Designing a nanobody against a bacterial sigma factor

A lone tryptophan, set between two tyrosines, is the most distinctive residue of this target, a bacterial RNA polymerase sigma factor, whose sequence here may represent just one domain. The binder is a nanobody of 126 residues, with binding loops CDR1, CDR2 and CDR3.

Target sequence: DDLTLQEALNGFLGMLGEEKRNIFLRRYWYLDSVAEIAKRFGVSQSKVKTTLFRIRKQLREYLRKEGYTV

Starting nanobody: EVQLVESGGGLVQAGDSLRLSCTASGRTYGILSMAWFRQAPGKEREFVSVISLLSGKTDYADSVRGRFSISADSAKNTVYLQMNSLKPEDTAVYYCAVEPRPSFGNVRSPEGYAHWGQGTQVTVSS

Modelled complex:
């Protein structure tokens, strides 16, 4: 069911604001560290960590509502 | 919860190859990356390789780059580590890990991972 999960993730990413989506992709698509992301976007590492924490919480909730076991 | 099971370890000679596998089961939806770490006797757990399940992008510790290759079969929630040109220095327990923790997300740091397998022993004799 990679296609089903892929569809859910695409929908989720589409719901994120641009800043959050870009941070998420740098972390999980490109495997950047928090420090690299912070430098790239000119924000504190603390803000990056908080943003990623919120995004992961939102993703878990989204997947649970879509019927995935998370 | 997620459970990780490694397999494929063993005793080999220097220069040989081995292929490790790690299969995730249970609550596997939302796993975005999978990694291999290793721990040699008397040393701390160290990064070996990581793969993004979203993009297929990989990264490797300098000590294994060019010799080890990570790949994934996301349909089976399985990651593989092809280890070529093995050296005695590669002797270790190899661990599979999933998901960096958000608080200190560095894909190369073991403290950032939430779930670990039990490990599989790789021994390379000279």
């Amino acid at each position: 069911d990679d296609l089903t999960l892929q569809e859910a993730l695409n929908g989720f990413l589409g719901m994120l604001g641009e800043e959050k989506r870009n941070i998420f992709l740098r972390r999980y698509w490109y495997l950047d560290s928090v420090a690299e992301i912070a430098k790239r976007f000119g924000v504190s590492q603390s803000k990056v960590k908080t943003t990623l924490f919120r995004i992961r919480k939102q993703l878990r909730e989204y997947l649970r509502k879509e019927g995935y076991t998370v | 919860e997620v459970q990780l099971v490694e397999s494929g370890g063993g005793l080999v000679q220097a220069g040989d190859s081995l292929r490790l596998s790690c299969t995730a089961s249970g609550r596997t939806y939302g796993i975005l990356s999978m990694a291999w770490f290793r721990q040699a006797p008397g040393k701390e757990r160290e990064f070996v390789s990581v793969i993004s399940l979203l993009s297929g992008k990989t990264d490797y510790a300098d000590s294994v780059r060019g010799r080890f290759s990570i790949s994934a079969d996301s349909a089976k929630n399985t990651v593989y580590l092809q280890m070529n040109s093995l050296k005695p220095e590669d002797t270790a327990v190899y661990y599979c890990a999933v998901e960096p923790r958000p608080s200190f997300g560095n894909v190369r740091s073991p403290e950032g991972y939430a779930h670990w397998g039990q490990g599989t022993q790789v021994t390379v004799s000279s």

Residues are numbered sequentially along each chain, without an antibody numbering scheme. Every structure and every gain or loss of binding described here comes from computation, and none is confirmed by measurement. Each variant is built on and compared with the working design, the best so far, which at first is the starting nanobody.

1. Problem: What does R101E, a charge reversal in CDR3, do to binding? Solution: It is predicted to improve binding greatly. The starting nanobody has no reliable placement on the target, and the new E101 holds no lasting contact, so direct contacts do not explain the gain. The target's site includes the basic residues R27, K49, R56 and R60, and removing an arginine from the binder may relieve repulsion. R101E is carried forward.

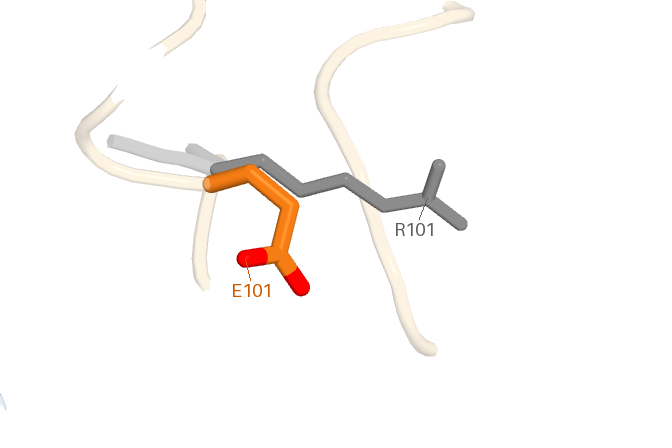
R101E, with no target residue near enough to draw; close-ups show old side chains in gray, new ones in orange and target residues in blue. In every panel, a dashed line is a polar contact in that particular model; some don't hold up in repeat predictions, and the text doesn't count them.

2. Problem: How does S55M/N106F, in CDR2 and CDR3, fare? Solution: The modelled interaction gets much weaker, and no dependable pose remains. Binder S55 lies against target W29 and hydrogen-bonds to its backbone, while binder N106 has no stable contact. Methionine is longer than serine and lacks its hydroxyl, a plausible cause, though N106F may contribute. The working design stays.

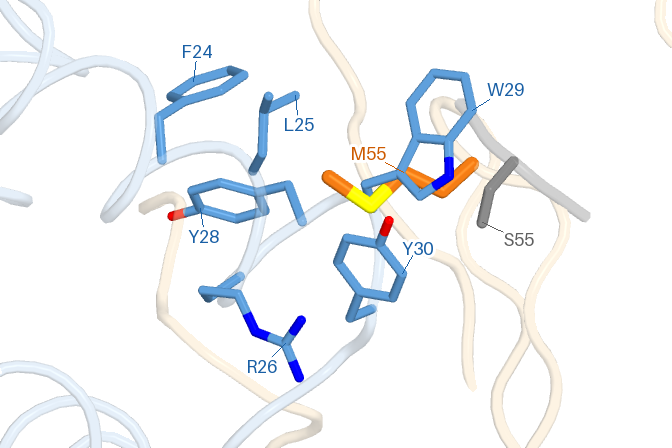
S55M, with the variant laid onto the earlier pose, near target Y28, W29 and Y30.

3. Problem: What happens with L32F/S52F, which puts a ring in both CDR1 and CDR2? Solution: The pair is predicted to impair binding severely, leaving the placement uncertain. In the working design, binder L32 nestles against target F24, Y28 and R56, and binder S52 touches target L31 while hydrogen-bonding to the backbone of target Y28. Either ring could crowd this patch, and F52 has no hydroxyl to offer. Neither is kept.

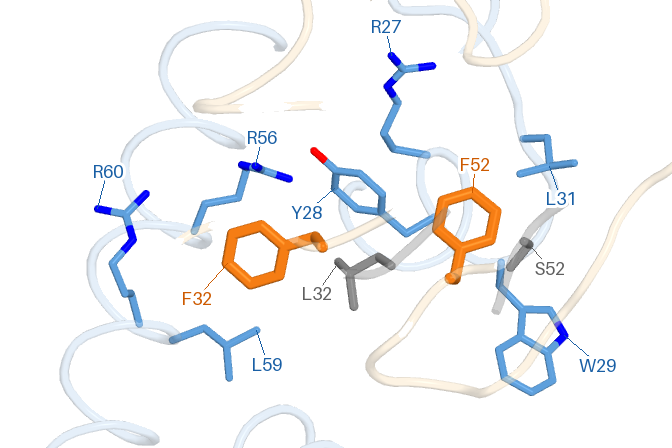
L32F/S52F near target Y28, W29, L31 and R56.

4. Problem: What follows from G30S/G105A, small additions to CDR1 and CDR3? Solution: Predicted binding gets much weaker, and the nanobody cannot be placed reliably. Binder G30 has a backbone hydrogen bond to target R56, and binder G105 only grazes target R27. Serine and alanine could in principle keep both, so the contacts leave this loss unexplained. The variant is dropped.

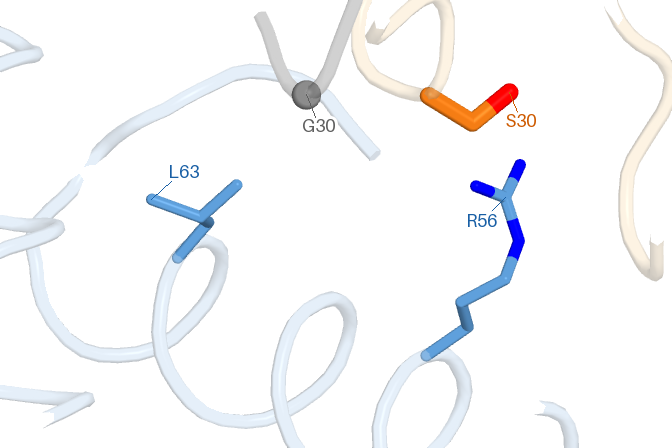
G30S near target R56 and L63.

5. Problem: How does CDR1 respond to Y29A/S33I? Solution: The modelled interaction gets stronger. Binder Y29 touches target L5, Y68 and T69, of which alanine keeps only Y68. At binder position 33, serine has no lasting partner, whereas isoleucine settles against target Y28 and L31. Binder P100 also gains a backbone hydrogen bond to target R56. Covering nonpolar surface with I33 is a likely benefit, but the replacements cannot be credited separately. Both join the working design.

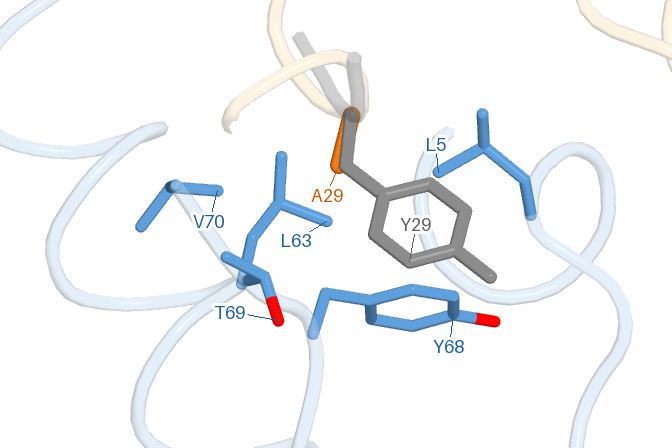
Y29A near target L5, Y68 and T69.

6. Problem: What is the effect of L32V/G105T, in CDR1 and CDR3? Solution: It is predicted to impair binding greatly. Binder L32 now reaches target L9, F24, Y28 and R56, but the shorter valine reaches only Y28. Binder T105 trades glycine's backbone hydrogen bond to target R27 for one to the backbone of target V34. The binder also loses its A29, K57 and P100 contacts, with target Y68, Y30 and R56 respectively. An underfilled hydrophobic patch may loosen the whole fit. The working design stands.

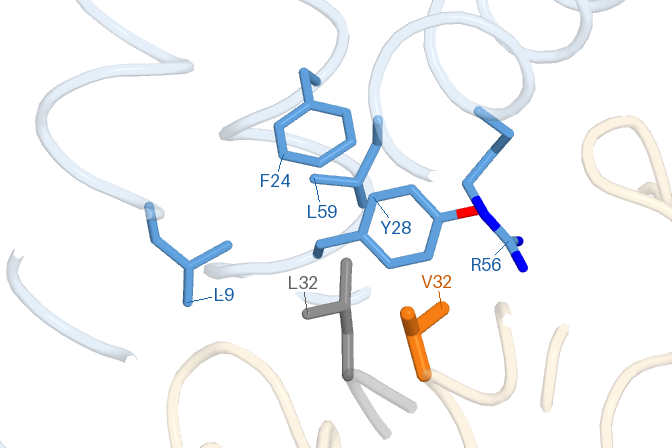
L32V near target L9, F24, Y28 and R56.

7. Problem: What does E101I/F104T in CDR3 change? Solution: Predicted binding stays about the same. Binder E101 by now forms a salt bridge with target R60, which isoleucine gives up. Binder F104 rests against target K49, whereas T104 makes a backbone hydrogen bond to target R27. Binder R27 gains contact with target T69 and binder G105 bonds to target V34, while the bond from binder P100 goes. Either the salt bridge matters little or these gains offset it. The variant is not adopted.

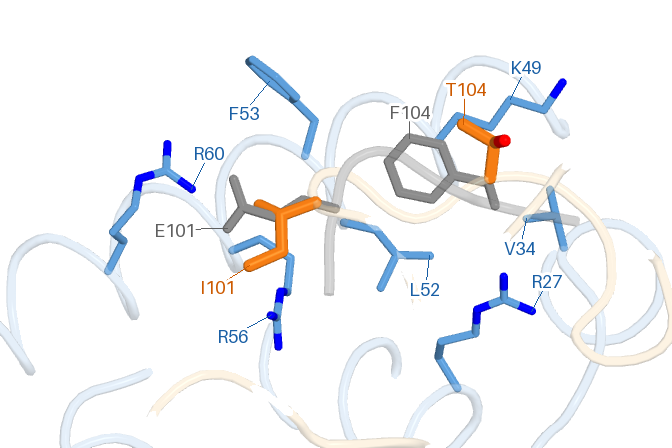
E101I/F104T near target R27, K49, R56 and R60.

8. Problem: Where does R27N/S52R, in CDR1 and CDR2, lead? Solution: The modelled interaction gets far weaker, with no trustworthy pose. In the working design, binder R27 leans on target V70, and binder S52 bonds to the backbone of target Y28 beside L31. Arginine may be too long for that spot, as phenylalanine may be too bulky, though R27N could share the blame. Both are discarded.

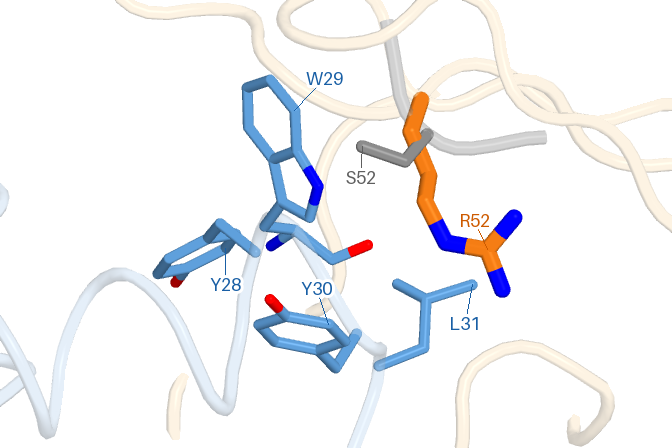
S52R near target Y28, W29, Y30 and L31.

9. Problem: What comes of L54I/P100S, in CDR2 and CDR3? Solution: The modelled interaction is essentially unchanged. Binder I54 keeps leucine's contacts with target F24 and W29 and exchanges target Y28 for L9. Binder S100 loses proline's backbone bond to target R56. Nearby, binder S55 shifts its hydrogen bond from the backbone of target W29 to that of Y28, and binder E99 gains one to target Y28. Either branched hydrophobic residue seems to suit position 54. The working design is retained.

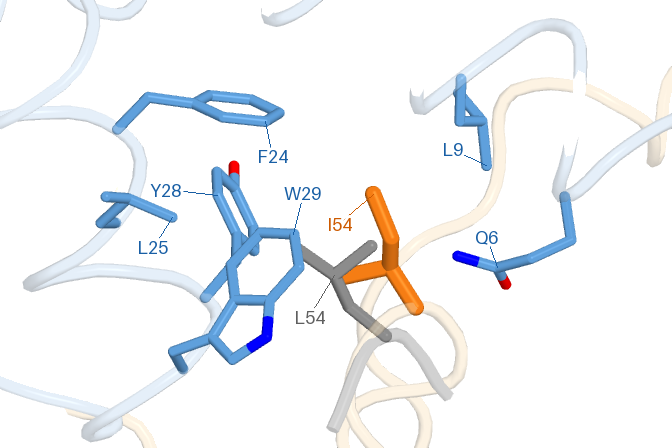
L54I near target L9, F24, Y28 and W29.

10. Problem: How does G30T/G105D, in CDR1 and CDR3, turn out? Solution: It is predicted to improve binding. Binder T30 keeps the backbone bond to target R56 and adds contact with target R60 and V70. Binder D105 keeps the backbone bond to target R27 and adds hydrogen bonds to the backbone of target V34 and A35. These residues begin a helix, where free backbone NH groups suit a carboxylate. Binder P102 and F104 gain contacts too, and together the gains apparently outweigh losses that include the salt bridge from binder E101 to target R60. Both replacements are carried forward, with neither isolated as the cause.

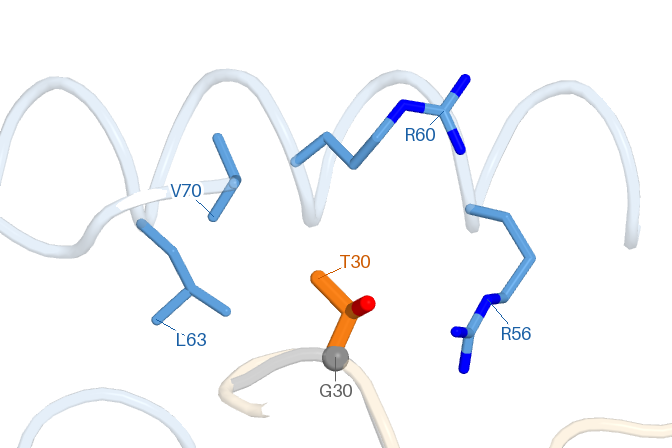
G30T near target R56, R60 and V70.

11. Problem: What does trimming CDR1 and CDR3 with T30S/S103G do? Solution: Predicted binding holds roughly level. Binder S30 keeps the backbone bond to target R56 but loses threonine's contact with target R60 and V70. Binder G103 gives up serine's backbone bond to target K49. Perhaps in compensation, binder P102 meets target F53 and binder V107 meets target R27. The working design is unchanged.

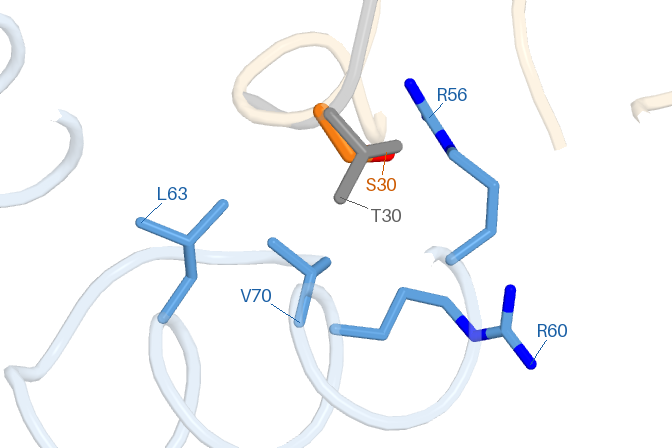
T30S near target R56, R60, L63 and V70.

12. Problem: And what of T30S/I33F, both in CDR1? Solution: This pairing is predicted to impair binding greatly. Binder F33 touches target Y28 and L31 just as isoleucine does, but binder S30 now loses even its bond to target R56, only brushing R56 and L63. Since T30S is tolerated in the previous variant, suspicion falls on the larger ring at position 33, which may displace the loop. The variant is set aside.

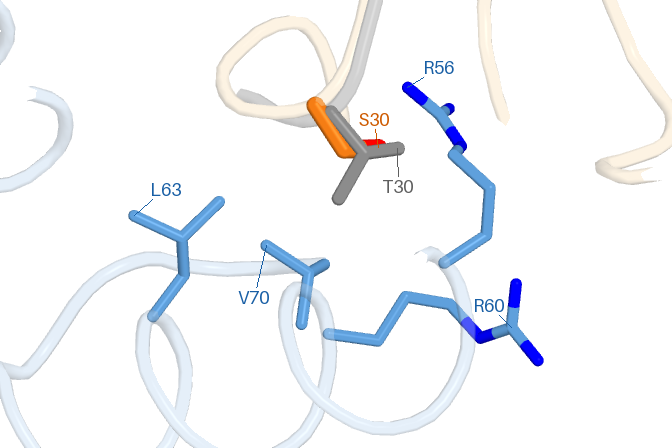
T30S near target R56, R60, L63 and V70.

13. Problem: How does the binder take L32D/V107S, polar replacements in CDR1 and CDR3? Solution: The modelled interaction gets much weaker. Binder D32 abandons leucine's contacts with target F24 and Y28 for salt bridges with target R56 and R60. The pose shifts, binder R27 leaves target V70 and comes near the like-charged target R60, and binder A29 leaves target Y68. Position 107 is only marginally in contact, before and after. Salt bridges appear a poor substitute for hydrophobic fit at position 32. Neither replacement is kept.

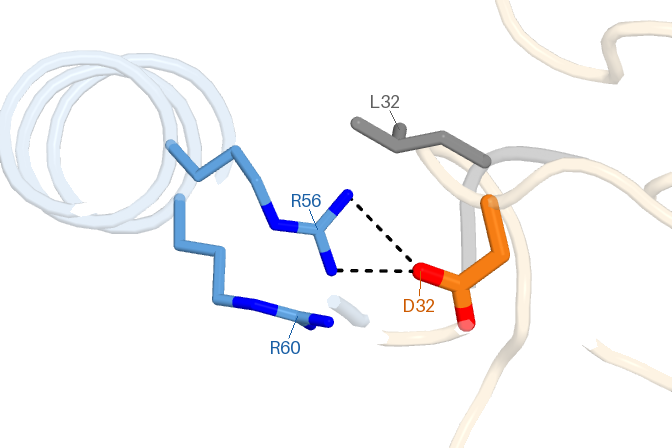
L32D near target R56 and R60, with the old binder laid onto the new pose.

14. Problem: What results from S55F/E99Y, in CDR2 and CDR3? Solution: Predicted binding falls sharply, and no credible placement survives. The variant removes both the hydroxyl of binder S55, bonded to the backbone of target W29, and the charge of binder E99, which lies along target R56 in a salt bridge. Either loss, or the bulk of the rings, could be responsible. The working design remains.

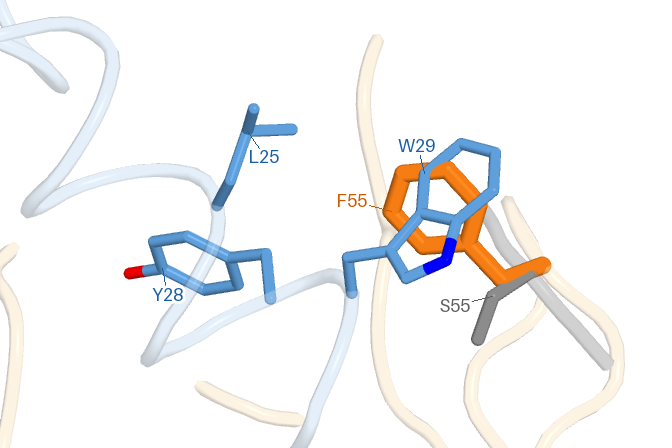
S55F, with the variant laid onto the earlier pose, near target L25, Y28 and W29.

15. Problem: What does L32Y/I33L do in CDR1? Solution: It is predicted to impair binding severely. Binder Y32 keeps target Y28 and reaches R56 and L59 but loses F24, while binder L33 keeps target Y28 and loses L31. Binder T30 also loses its bond to target R56, and new contacts from binder A29, L54 and S55 evidently fall short. Side-chain shape seems to matter here, beyond hydrophobicity alone. The pair is dropped.

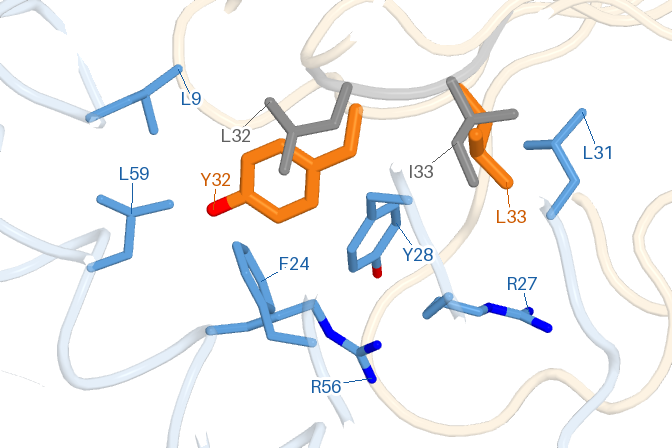
L32Y/I33L near target F24, Y28, L31, R56 and L59.

16. Problem: How does V50I/S103G, in CDR2 and CDR3, compare? Solution: The modelled interaction gets stronger. Binder V50 scarcely reaches target L31, whereas isoleucine, one carbon larger, rests against it. Binder G103 again forfeits the bond to target K49, but binder P102 gains a backbone bond to target R27, and binder V107 closes in on target R27 and L31. Fuller burial of target L31 may help, as may glycine's flexibility. Both replacements enter the working design.

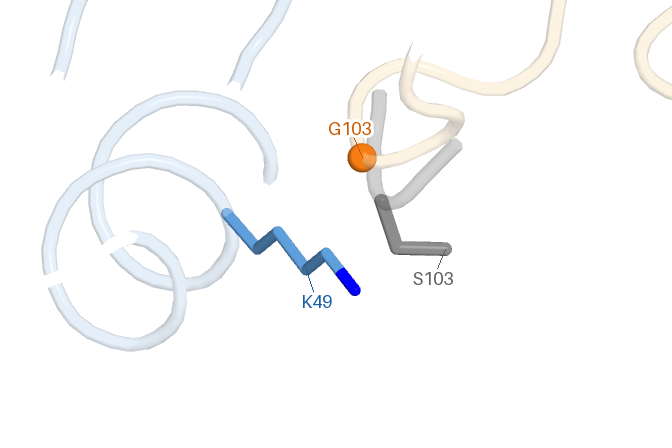
S103G near target K49.

17. Problem: What happens when L32Q/D105N places amides in CDR1 and CDR3? Solution: Predicted binding gets far weaker, and the pose becomes unreliable. Glutamine brings a polar group to where binder L32 meets target F24 and Y28. Asparagine removes the charge from binder D105, which bonds to the backbone of target V34 and A35. Either could upset the interface, and neither is retained.

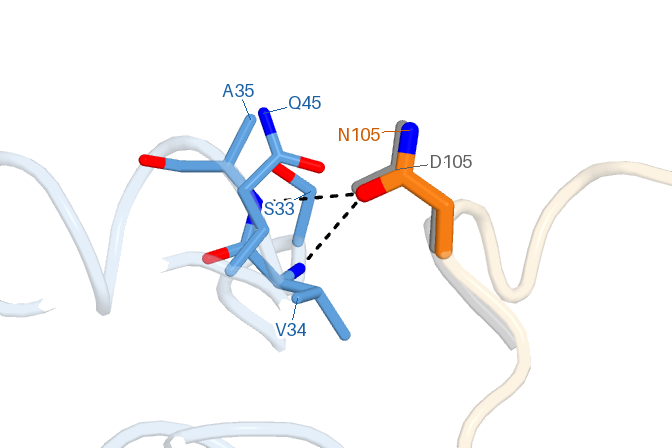
D105N near target S33, V34 and A35.

18. Problem: What is the outcome of L32R/S55T, in CDR1 and CDR2? Solution: It is predicted to impair binding. Binder R32 touches target L9 and Y28 but loses F24, and it brings positive charge to an already basic site. Binder T55 still touches and hydrogen-bonds to target W29, though no longer to its backbone. Either change may cost more than a new contact between binder P102 and target F53 returns. The working design stays.

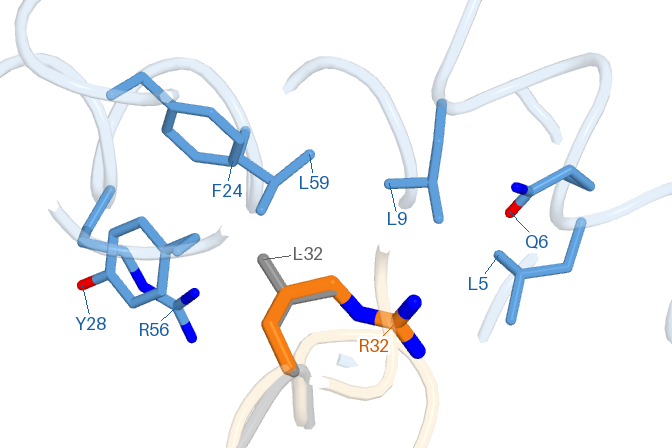
L32R near target L9, F24, Y28 and R56.

19. Problem: What does A29Y/D105G, restoring starting residues in CDR1 and CDR3, do? Solution: The modelled interaction gets weaker. Binder Y29 adds target L5 to its contact with Y68. Binder G105 keeps its backbone bonds to target R27 and V34, but aspartate's side-chain bonds to target V34 and A35 vanish, as does the bond from binder P102 to target R27. This fits a useful role for the carboxylate, although the tyrosine could also hurt. The variant is not adopted.

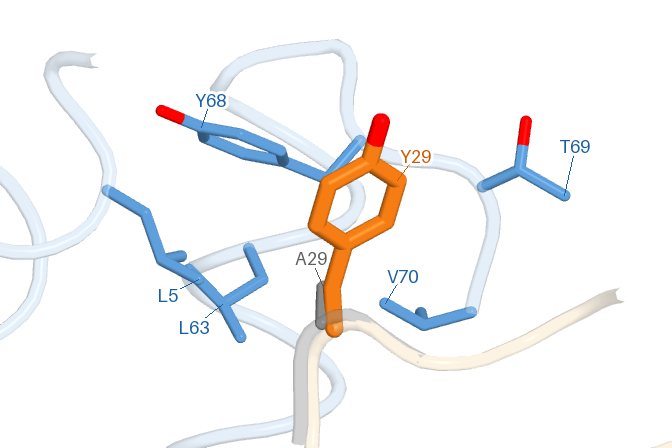
A29Y near target L5, Y68 and T69.

The best design is variant 16, carrying Y29A/G30T/S33I/V50I/R101E/S103G/G105D. It is predicted to bind far better than the starting nanobody, and its interface is modelled with confidence.

Final nanobody: EVQLVESGGGLVQAGDSLRLSCTASGRTATILIMAWFRQAPGKEREFVSIISLLSGKTDYADSVRGRFSISADSAKNTVYLQMNSLKPEDTAVYYCAVEPEPGFDNVRSPEGYAHWGQGTQVTVSS

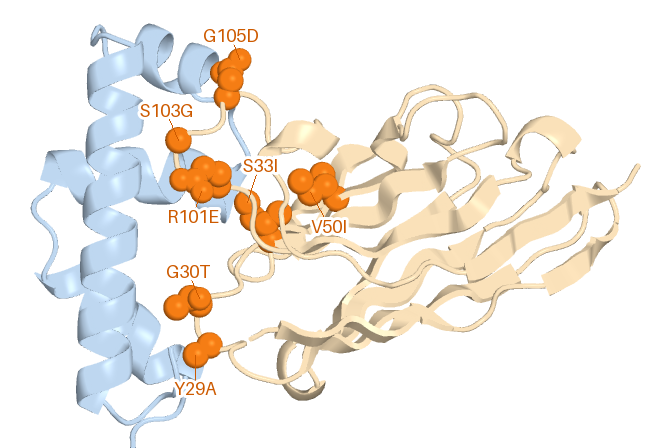
The whole final complex, with the target pale blue, the binder pale orange and side chains that differ from the start as orange spheres.

What does this target want from a binder? The predictions favor medium-sized aliphatic side chains over its aromatic and nonpolar patch: binder L32 against target F24 and Y28, I33 against target Y28 and L31, I50 against target L31, and leucine or isoleucine at binder position 54 beside target W29. They favor small hydroxyl groups at binder S52 and S55, which bond to the backbone of target Y28 and W29. At the edge, binder A29 and T30 meet target Y68, R56, R60 and V70.

In CDR3, the predictions favor acidic residues, with binder E99 paired with target R56 and binder D105 at the helix start formed by target V34 and A35. The backbone of binder P102, F104 and D105 holds target R27.

The clearest thing to avoid is arginine at binder position 101, the only position changed alone. The other cautions rest on paired replacements: the predictions disfavor every tested substitute for binder L32, an aromatic ring at position 33, large side chains at 52 and 55, and giving up the carboxylate at 99 or 105.